# Antibody Fv variants against a bL12 domain-containing protein

The target was large ribosomal subunit protein bL12 C-terminal domain-containing protein.

Target sequence: MEGEYFALVCDGVPILVVLTDTGPNLLEAVKVVSRHTGLSLWHSKLLLGDLPATLLDDVTGDRAERLITDLRTVGAAAEIRYR

Starting Fv, numbered sequentially along the heavy (H:) and light (L:) chains: VH: EVKLEESGGGLVQPGGSMKLSCAASGFTFSSYEMDWVRQSPEKGLEWVAEILQKSVDYAIHYAESVKGRFTVSRDDSKSSVYLQMNSLRAEDTGIYYCSGVDGPYWGQGTLVTVSA VL: QVVLTQSPGIMSASPGEKVTITCSASSSVDFMYWFQQKPGTSPKLWIYSTSDLASGVPARFRGSGSGTSYSLTISRMEAEDAATYYCQQNDKGIMTFGGGTKLEIK

The predicted pose of the binder on its target:
């Protein structure tokens, strides 16, 4: 009795957080994005100028949910996507 | 605990070169944009350069006063940012700080003196 | 580039006095930062995104403003608040600083 195993390719699917709506107050959304992405307020504003915008890439579900929750508090909308 | 530590400063003649280093710890360095800022009695606080994180392709920008003479770089595997300074001038004299995203993290600074 | 003009350049205040430091921008900016610096130390972020206090900053500090006019206010001056305060902005990706306001205790 012997088994021969092919090498398994474990396709990790990175979790993305994508902003779809900046909400009623752009500058408040910019502040939330800056805090979570490590970008300056200026570069965060640039990022939000071209929706949909990938805010986080290859992150944990916990980090993604924290960002989405904070964005919701300022009326913005983001979603988790899988690549 | 976040820590930024600049090094590499000293005395240099006009026209000379010097490389500054900034070692970071206590945060996910690779996720943050980094800046060099200098301070002198004559010009106060003056931005020098920024280098963004991998997610925005390590984009780099320079103050007009240092373009073509200074080169900023980073090594995420060493959690370090660098500033290569060439063709130094007296007006480049000052304390050089590295700073992380929107300024909550500043090092102690390293003194650069450009004098004949 | 955006020029930041701080006023006053130097001032004194007695303990308990209200202090207001202003920062005027040569063109409209979205956000203002404030830094505190004491002699022999590096600048410390004090207020970010115009009105948000940095960690450990006493609640007597307040940041406010919009457009071209911003301020840092201390509701009741304390001796430990004596320092130089700088405003800073980075609109359009070009970071600039004010010339500083040296605040002294009487």
């Amino acid at each position: 009795m012997e088994g021969e195993y092919f090498a398994l390719v474990c396709d990790g699917v990175p979790i993305l957080v994508v902003l779809t709506d900046t909400g009623p107050n752009l500058l408040e959304a910019v502040k939330v994005v800056s805090r979570h992405t490590g970008l300056s307020l200026w570069h965060s504003k640039l990022l939000l100028g071209d929706l949909p915008a990938t805010l986080l890439d290859d992150v944990t579900g916990d980090r993604a949910e924290r960002l989405i929750t904070d964005l919701r508090t300022v009326g913005a909308a983001a979603e988790i996507r899988y690549r | 605990e976040v820590k930024l530590e600049e090094s590499g400063g000293g005395l240099v003649q006009p026209g000379g070169s010097m490389k500054l280093s900034c070692a970071a710890s206590g945060f996910t360095f690779s996720s943050y944009e980094m800046d060099w800022v200098r301070q002198s009695p004559e010009k106060g606080l003056e931005w020098v350069a920024e280098i963004l994180q991998k997610s925005v392709d390590y984009a780099i920008h320079y103050a007009e006063s240092v373009k073509g003479r200074f080169t900023v770089s980073r090594d995420d595997s060493k959690s370090s940012v660098y500033l290569q300074m060439n063709s130094l001038r007296a007006e480049d004299t000052g304390i050089y700080y590295c700073s992380g995203v929107d300024g909550p993290y500043w090092g102690q600074g390293t003194l650069v003196t450009v004098s004949a | 580039q955006v020029v930041l003009t701080q006023s006053p350049g130097i001032m004194s205040a007695s303990p308990g006095e209200k202090v207001t430091i202003t920062c005027s921008a040569s063109s409209s900016v979205d956000f203002m930062y404030w830094f505190q610096q004491k002699p022999g130390t590096s600048p410390k972020l004090w207020i970010y995104s115009t009105s948000d206090l940095a960690s450990g900053v006493p609640a007597r500090f307040r940041g406010s403003g919009s457009g071209t006019s911003y301020s840092l206010t201390i509701s009741r001056m304390e001796a430990e608040d004596a320092a130089t305060y700088y405003c800073q902005q980075n609109d359009k990706g070009i970071m600039t600083f004010g010339g500083g306001t040296k605040l002294e205790i009487k």

All structures and binding effects were predicted by computation rather than measured.

## H:S31E, L:N90H and L:D91S

This variant was predicted to bind more strongly than the starting design and became the current lead. H:Ser31 in CDR-H1 had only grazed the target's Thr37 and Gly38, whereas H:Glu31 formed a salt bridge with target Arg63. In CDR-L3, L:His90 turned marginal contacts into a hydrogen bond to Ser40 and packing against Trp42, while L:Ser91 kept the aspartate's Trp42 contact. Either new polar interaction may have helped.

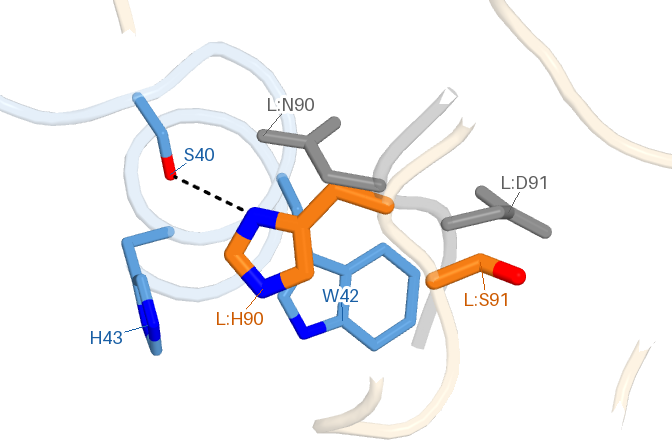
L:N90H and L:D91S beside Ser40, Trp42 and His43, with old side chains gray, new ones orange and target residues blue. In every panel, a dashed line is a polar contact in that particular model; the description keeps to bonds found in a majority of the models.

## H:Y32N, H:L52S and L:D30Q

Were these mutations adopted, the target would be expected to be held far more weakly. No reliable pose emerged. Previously, H:Tyr32 had rested on Gly38, H:Leu52 had covered Leu39 and His43, and L:Asp30 had paired with Lys45. Losing nonpolar surface and a complementary charge together was a plausible cause.

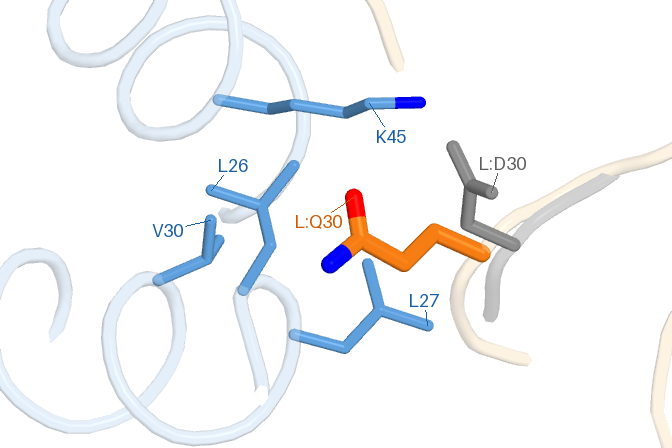
L:D30Q near Leu27, Val30 and Lys45, overlaid on the earlier pose.

## H:E33T, L:D30K and L:H90W

With these mutations, predicted binding fell far below the current lead's, and the Fv could not be placed with confidence. H:Glu33 and L:His90 had both hydrogen-bonded to Ser40, which a shorter threonine and a bulkier tryptophan might not manage. L:Lys30 also put a positive charge where an aspartate had faced Lys45.

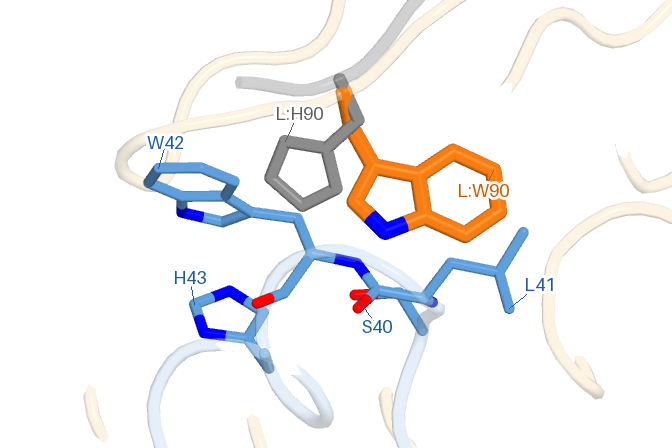
L:H90W near Ser40, Trp42 and His43, overlaid on the earlier pose.

## H:L52N, H:V56L and L:S49N

If these mutations were made, binding would probably be severely compromised. H:Leu52 and H:Val56 in CDR-H2 had lain against Leu39, and L:Ser49 in CDR-L2 against Lys31. A polar asparagine may have suited Leu39 poorly, but the uncertain pose left the cause open.

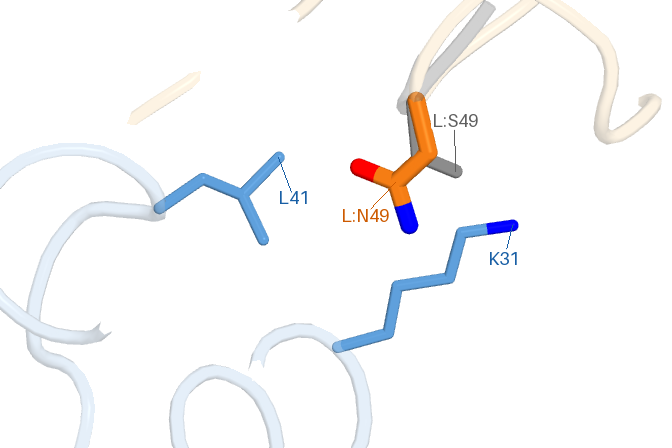
L:S49N with Lys31 and Leu41.

## L:G93N

The modeled complex suggested that L:G93N tightened binding, making it the current lead. L:Gly93 in CDR-L3 had scarcely reached Trp42, whereas asparagine hydrogen-bonded to it. H:Glu33 also gained packing against Leu39 and His43. A small amide apparently supplied a polar partner that glycine could not.

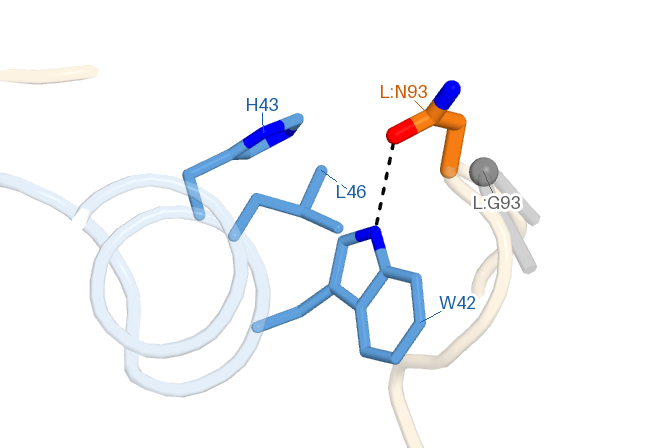
L:G93N beside Trp42, His43 and Leu46.

## L:S49D

The L:S49D mutant was expected to bind far less avidly than the current lead. L:Asp49 kept the serine's Lys31 contact and added Leu41, but formed no salt bridge. Meanwhile, L:Asp52 lost its bridge to Lys31, L:Asp30 its packing against Lys45, and L:Lys92 its Trp42 contact. An extra carboxylate so close to L:Asp52 may have disturbed the existing charge pair.

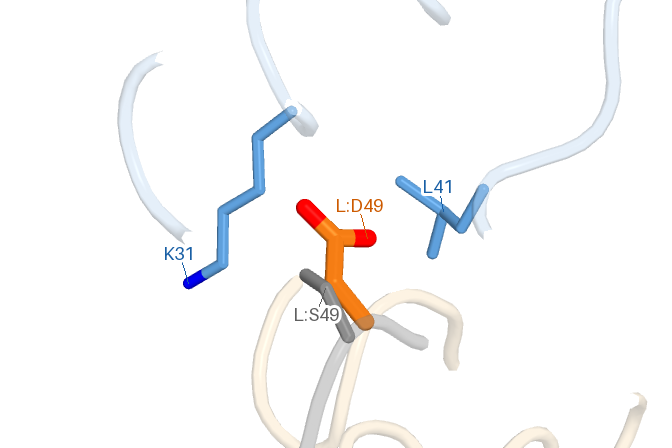
L:S49D beside Lys31 and Leu41.

## H:Y32F, L:S91T and L:N93K

This variant was modeled as a much weaker binder than the current lead. H:Phe32 still met Gly38 and L:Thr91 still met Trp42, but L:Lys93 only brushed Trp42, and H:Glu33 lost Leu39. The missing hydrogen bond from L:Asn93 was a likely contributor, though not tested alone.

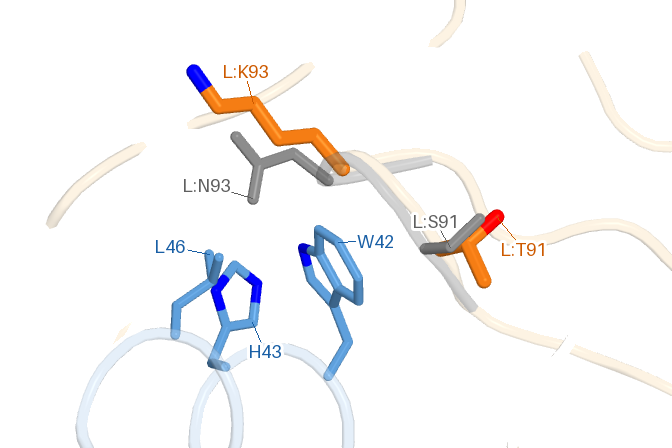
L:N93K and L:S91T beside Trp42, His43 and Leu46.

## L:Y33R, L:S91T and L:K92R

Adopting these mutations would, by prediction, greatly weaken the hold on the target. No trustworthy pose was found. L:Tyr33 in CDR-L1 had lain against Leu41, and L:Ser91 and L:Lys92 against Trp42. Replacing an aromatic ring with a charge beside hydrophobic Leu41 was one possible cause.

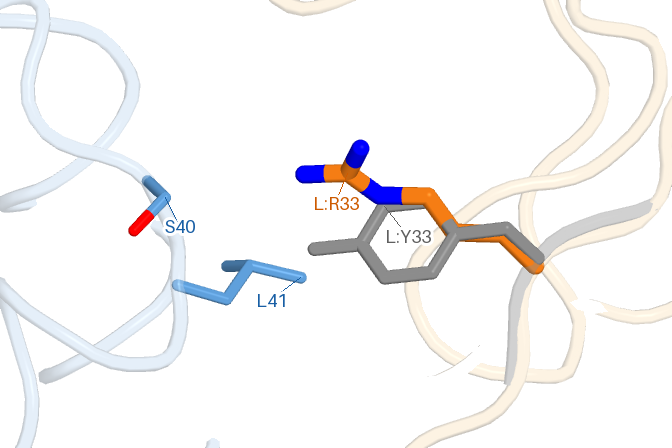
L:Y33R near Ser40 and Leu41, overlaid on the earlier pose.

## H:E33L, L:F31M and L:N93V

Computed binding dropped sharply against the current lead. H:Leu33 only touched Gly38, lacking the glutamate's hydrogen bonds to Gly38 and Ser40. L:Met31 lost the phenylalanine's Val30 contact, and L:Val93 met Trp42 without hydrogen bonding. The pose shifted, bringing H:Glu31 against Val59 and pulling H:Asp102 off Ser40 and Leu41. Nonpolar packing seemed a poor substitute for the polar anchors.

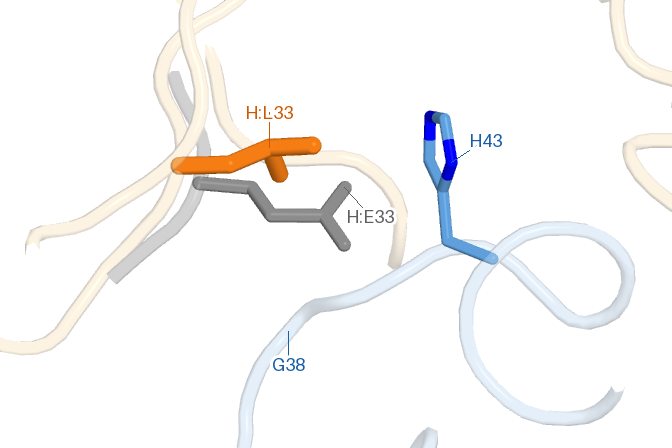
H:E33L near Gly38 and His43, with the old binder overlaid on the new pose.

## L:S49H, L:D52Y and L:N93Y

These mutations would probably impair binding severely, and the modeled placement was unreliable. L:Ser49 had touched Lys31, L:Asp52 had salt-bridged to it, and L:Asn93 had hydrogen-bonded to Trp42. Larger aromatic side chains removed the acid and may have crowded both sites.

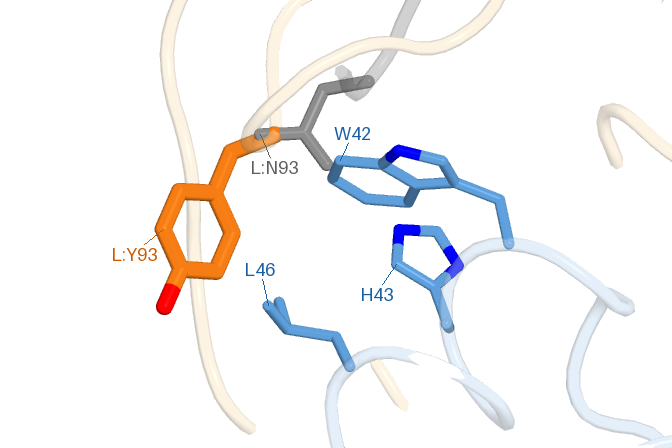
L:N93Y with Trp42, His43 and Leu46.

## H:Y32T, H:D102E and L:F31L

The model suggested that this combination loosened binding greatly. H:Glu102 in CDR-H3 preserved the aspartate's contacts with Ser40 and Leu41, but H:Thr32 nearly lost Gly38. L:Leu31 reached only Leu41, where phenylalanine had also spanned Leu27, Val30 and Lys31. L:Asp30 lost Leu27 as well. Smaller side chains probably left these surfaces poorly covered.

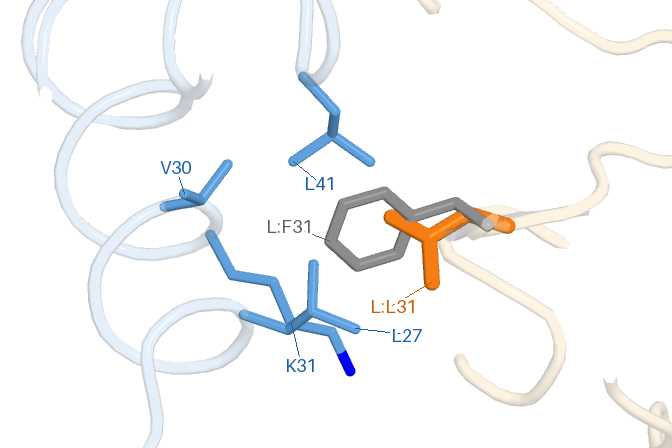
L:F31L beside Leu27, Val30, Lys31 and Leu41.

## H:Q53M, H:D102H and L:M95R

This mutant was expected to bind more avidly than the current lead, and replaced it. H:Met53 gave up the glutamine's hydrogen bond to the Thr37 backbone and lay across Gly38 and Leu39. H:His102 exchanged the Ser40 and Leu41 contacts for backbone hydrogen bonds to Ser34 and Thr37, possibly because histidine can donate to carbonyls at a helix end. L:Arg95 only skimmed Ser40, where methionine had made no steady contact. L:Ser49 gained Leu41, while H:Val56 lost Leu39. No mutation could be credited alone.

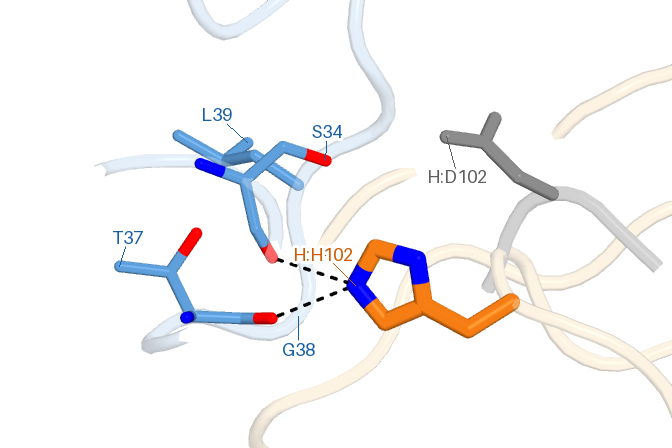
H:D102H near Ser34, Thr37 and Gly38, with the old binder overlaid on the new pose.

## H:E33N, H:L52V and L:D52N

This variant was predicted to be a far weaker binder than the current lead, with no dependable pose. It shortened H:Glu33, which had bonded to Ser40, trimmed H:Leu52 beside His43, and neutralized L:Asp52 opposite Lys31. Reach and charge both plausibly mattered.

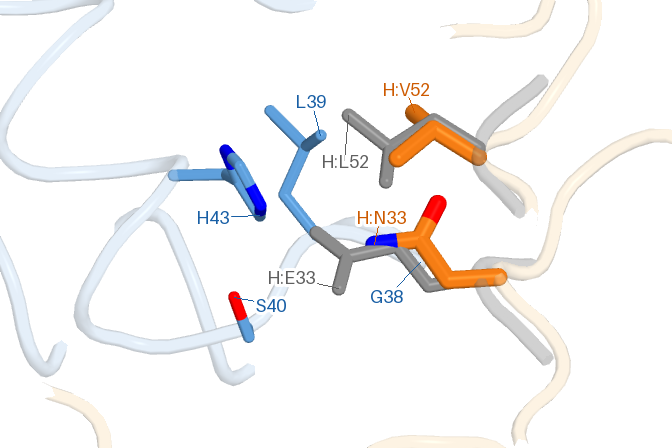
H:E33N and H:L52V near Leu39, Ser40 and His43, overlaid on the earlier pose.

## H:E33A, L:H90E and L:S91D

With these mutations, the target would be expected to be held much less tightly. H:Ala33 kept the backbone hydrogen bond to Gly38 but lost Leu39, Ser40 and His43. L:Glu90 reproduced the histidine's contacts, while L:Asp91 drew back from Trp42. The backbone bond apparently could not compensate for the missing glutamate side chain.

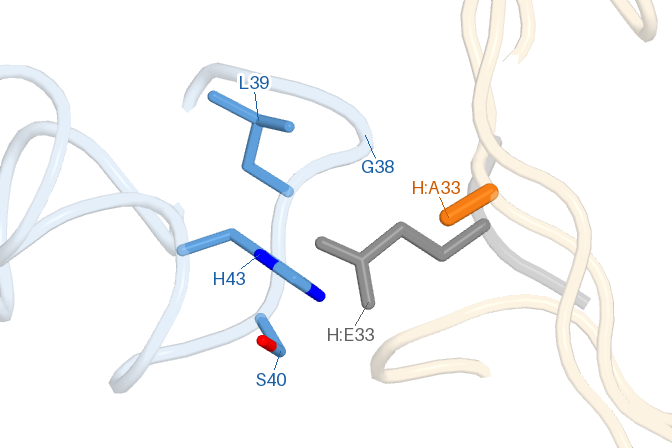
H:E33A beside Gly38, Leu39, Ser40 and His43.

## H:Y32F

With H:Y32F, predicted binding stayed about level with the current lead, which was retained. Phenylalanine rested on Gly38 as tyrosine had, suggesting that the hydroxyl was dispensable. The earlier loss with H:Y32F therefore probably came from L:S91T, L:N93K or both.

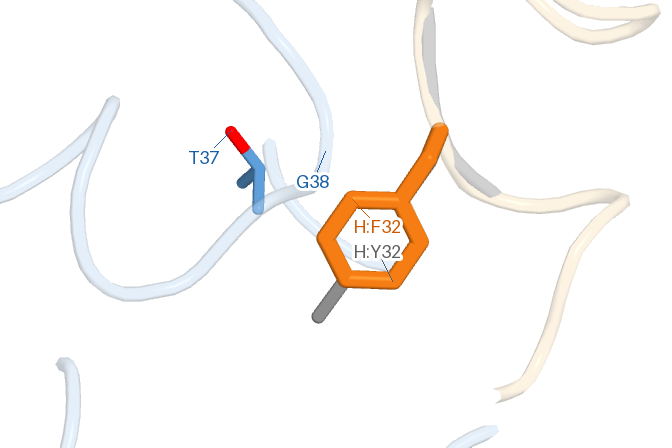
H:Y32F beside Thr37 and Gly38.

## Final design and target preferences

The best design carried H:S31E, H:Q53M, H:D102H, L:N90H, L:D91S, L:G93N and L:M95R. It had a confidently modeled interface and was predicted to bind far better than the start.

Final sequence: VH: EVKLEESGGGLVQPGGSMKLSCAASGFTFSEYEMDWVRQSPEKGLEWVAEILMKSVDYAIHYAESVKGRFTVSRDDSKSSVYLQMNSLRAEDTGIYYCSGVHGPYWGQGTLVTVSA VL: QVVLTQSPGIMSASPGEKVTITCSASSSVDFMYWFQQKPGTSPKLWIYSTSDLASGVPARFRGSGSGTSYSLTISRMEAEDAATYYCQQHSKNIRTFGGGTKLEIK

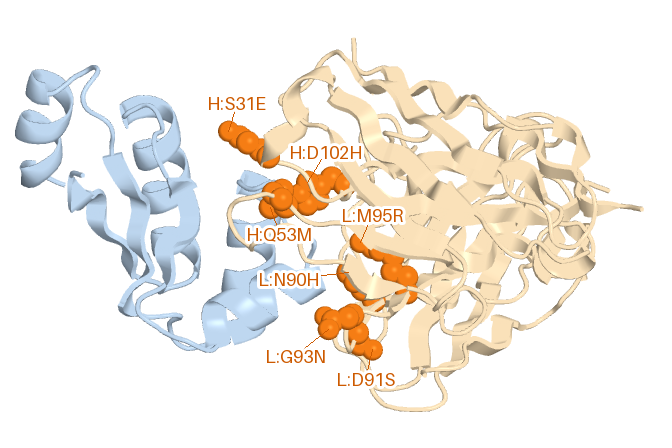
The final complex, with the target pale blue, the binder pale orange and side chains differing from the start as orange spheres.

Around the target's Thr37–Ser40 loop, the predictions favored hydrogen bonding from H:Glu33, H:His102 and L:His90, an aromatic ring at H:32, and nonpolar cover from H:Met53. H:Glu50 and H:Leu52 engaged the adjacent His43. The patch of Leu27, Val30 and Leu41 suited the aromatic L:Phe31 and L:Tyr33, while Trp42 suited small polar residues, particularly L:Asn93. The target's Arg63, Lys45 and Lys31 were matched by the acids H:Glu31, L:Asp30 and L:Asp52, respectively.

The predictions argued most directly against aspartate at L:49. They also disfavored replacing H:Glu33 or L:Asn93, shrinking L:Phe31 or H:Leu52, and removing the light-chain salt bridges, although those changes were only tested alongside other mutations.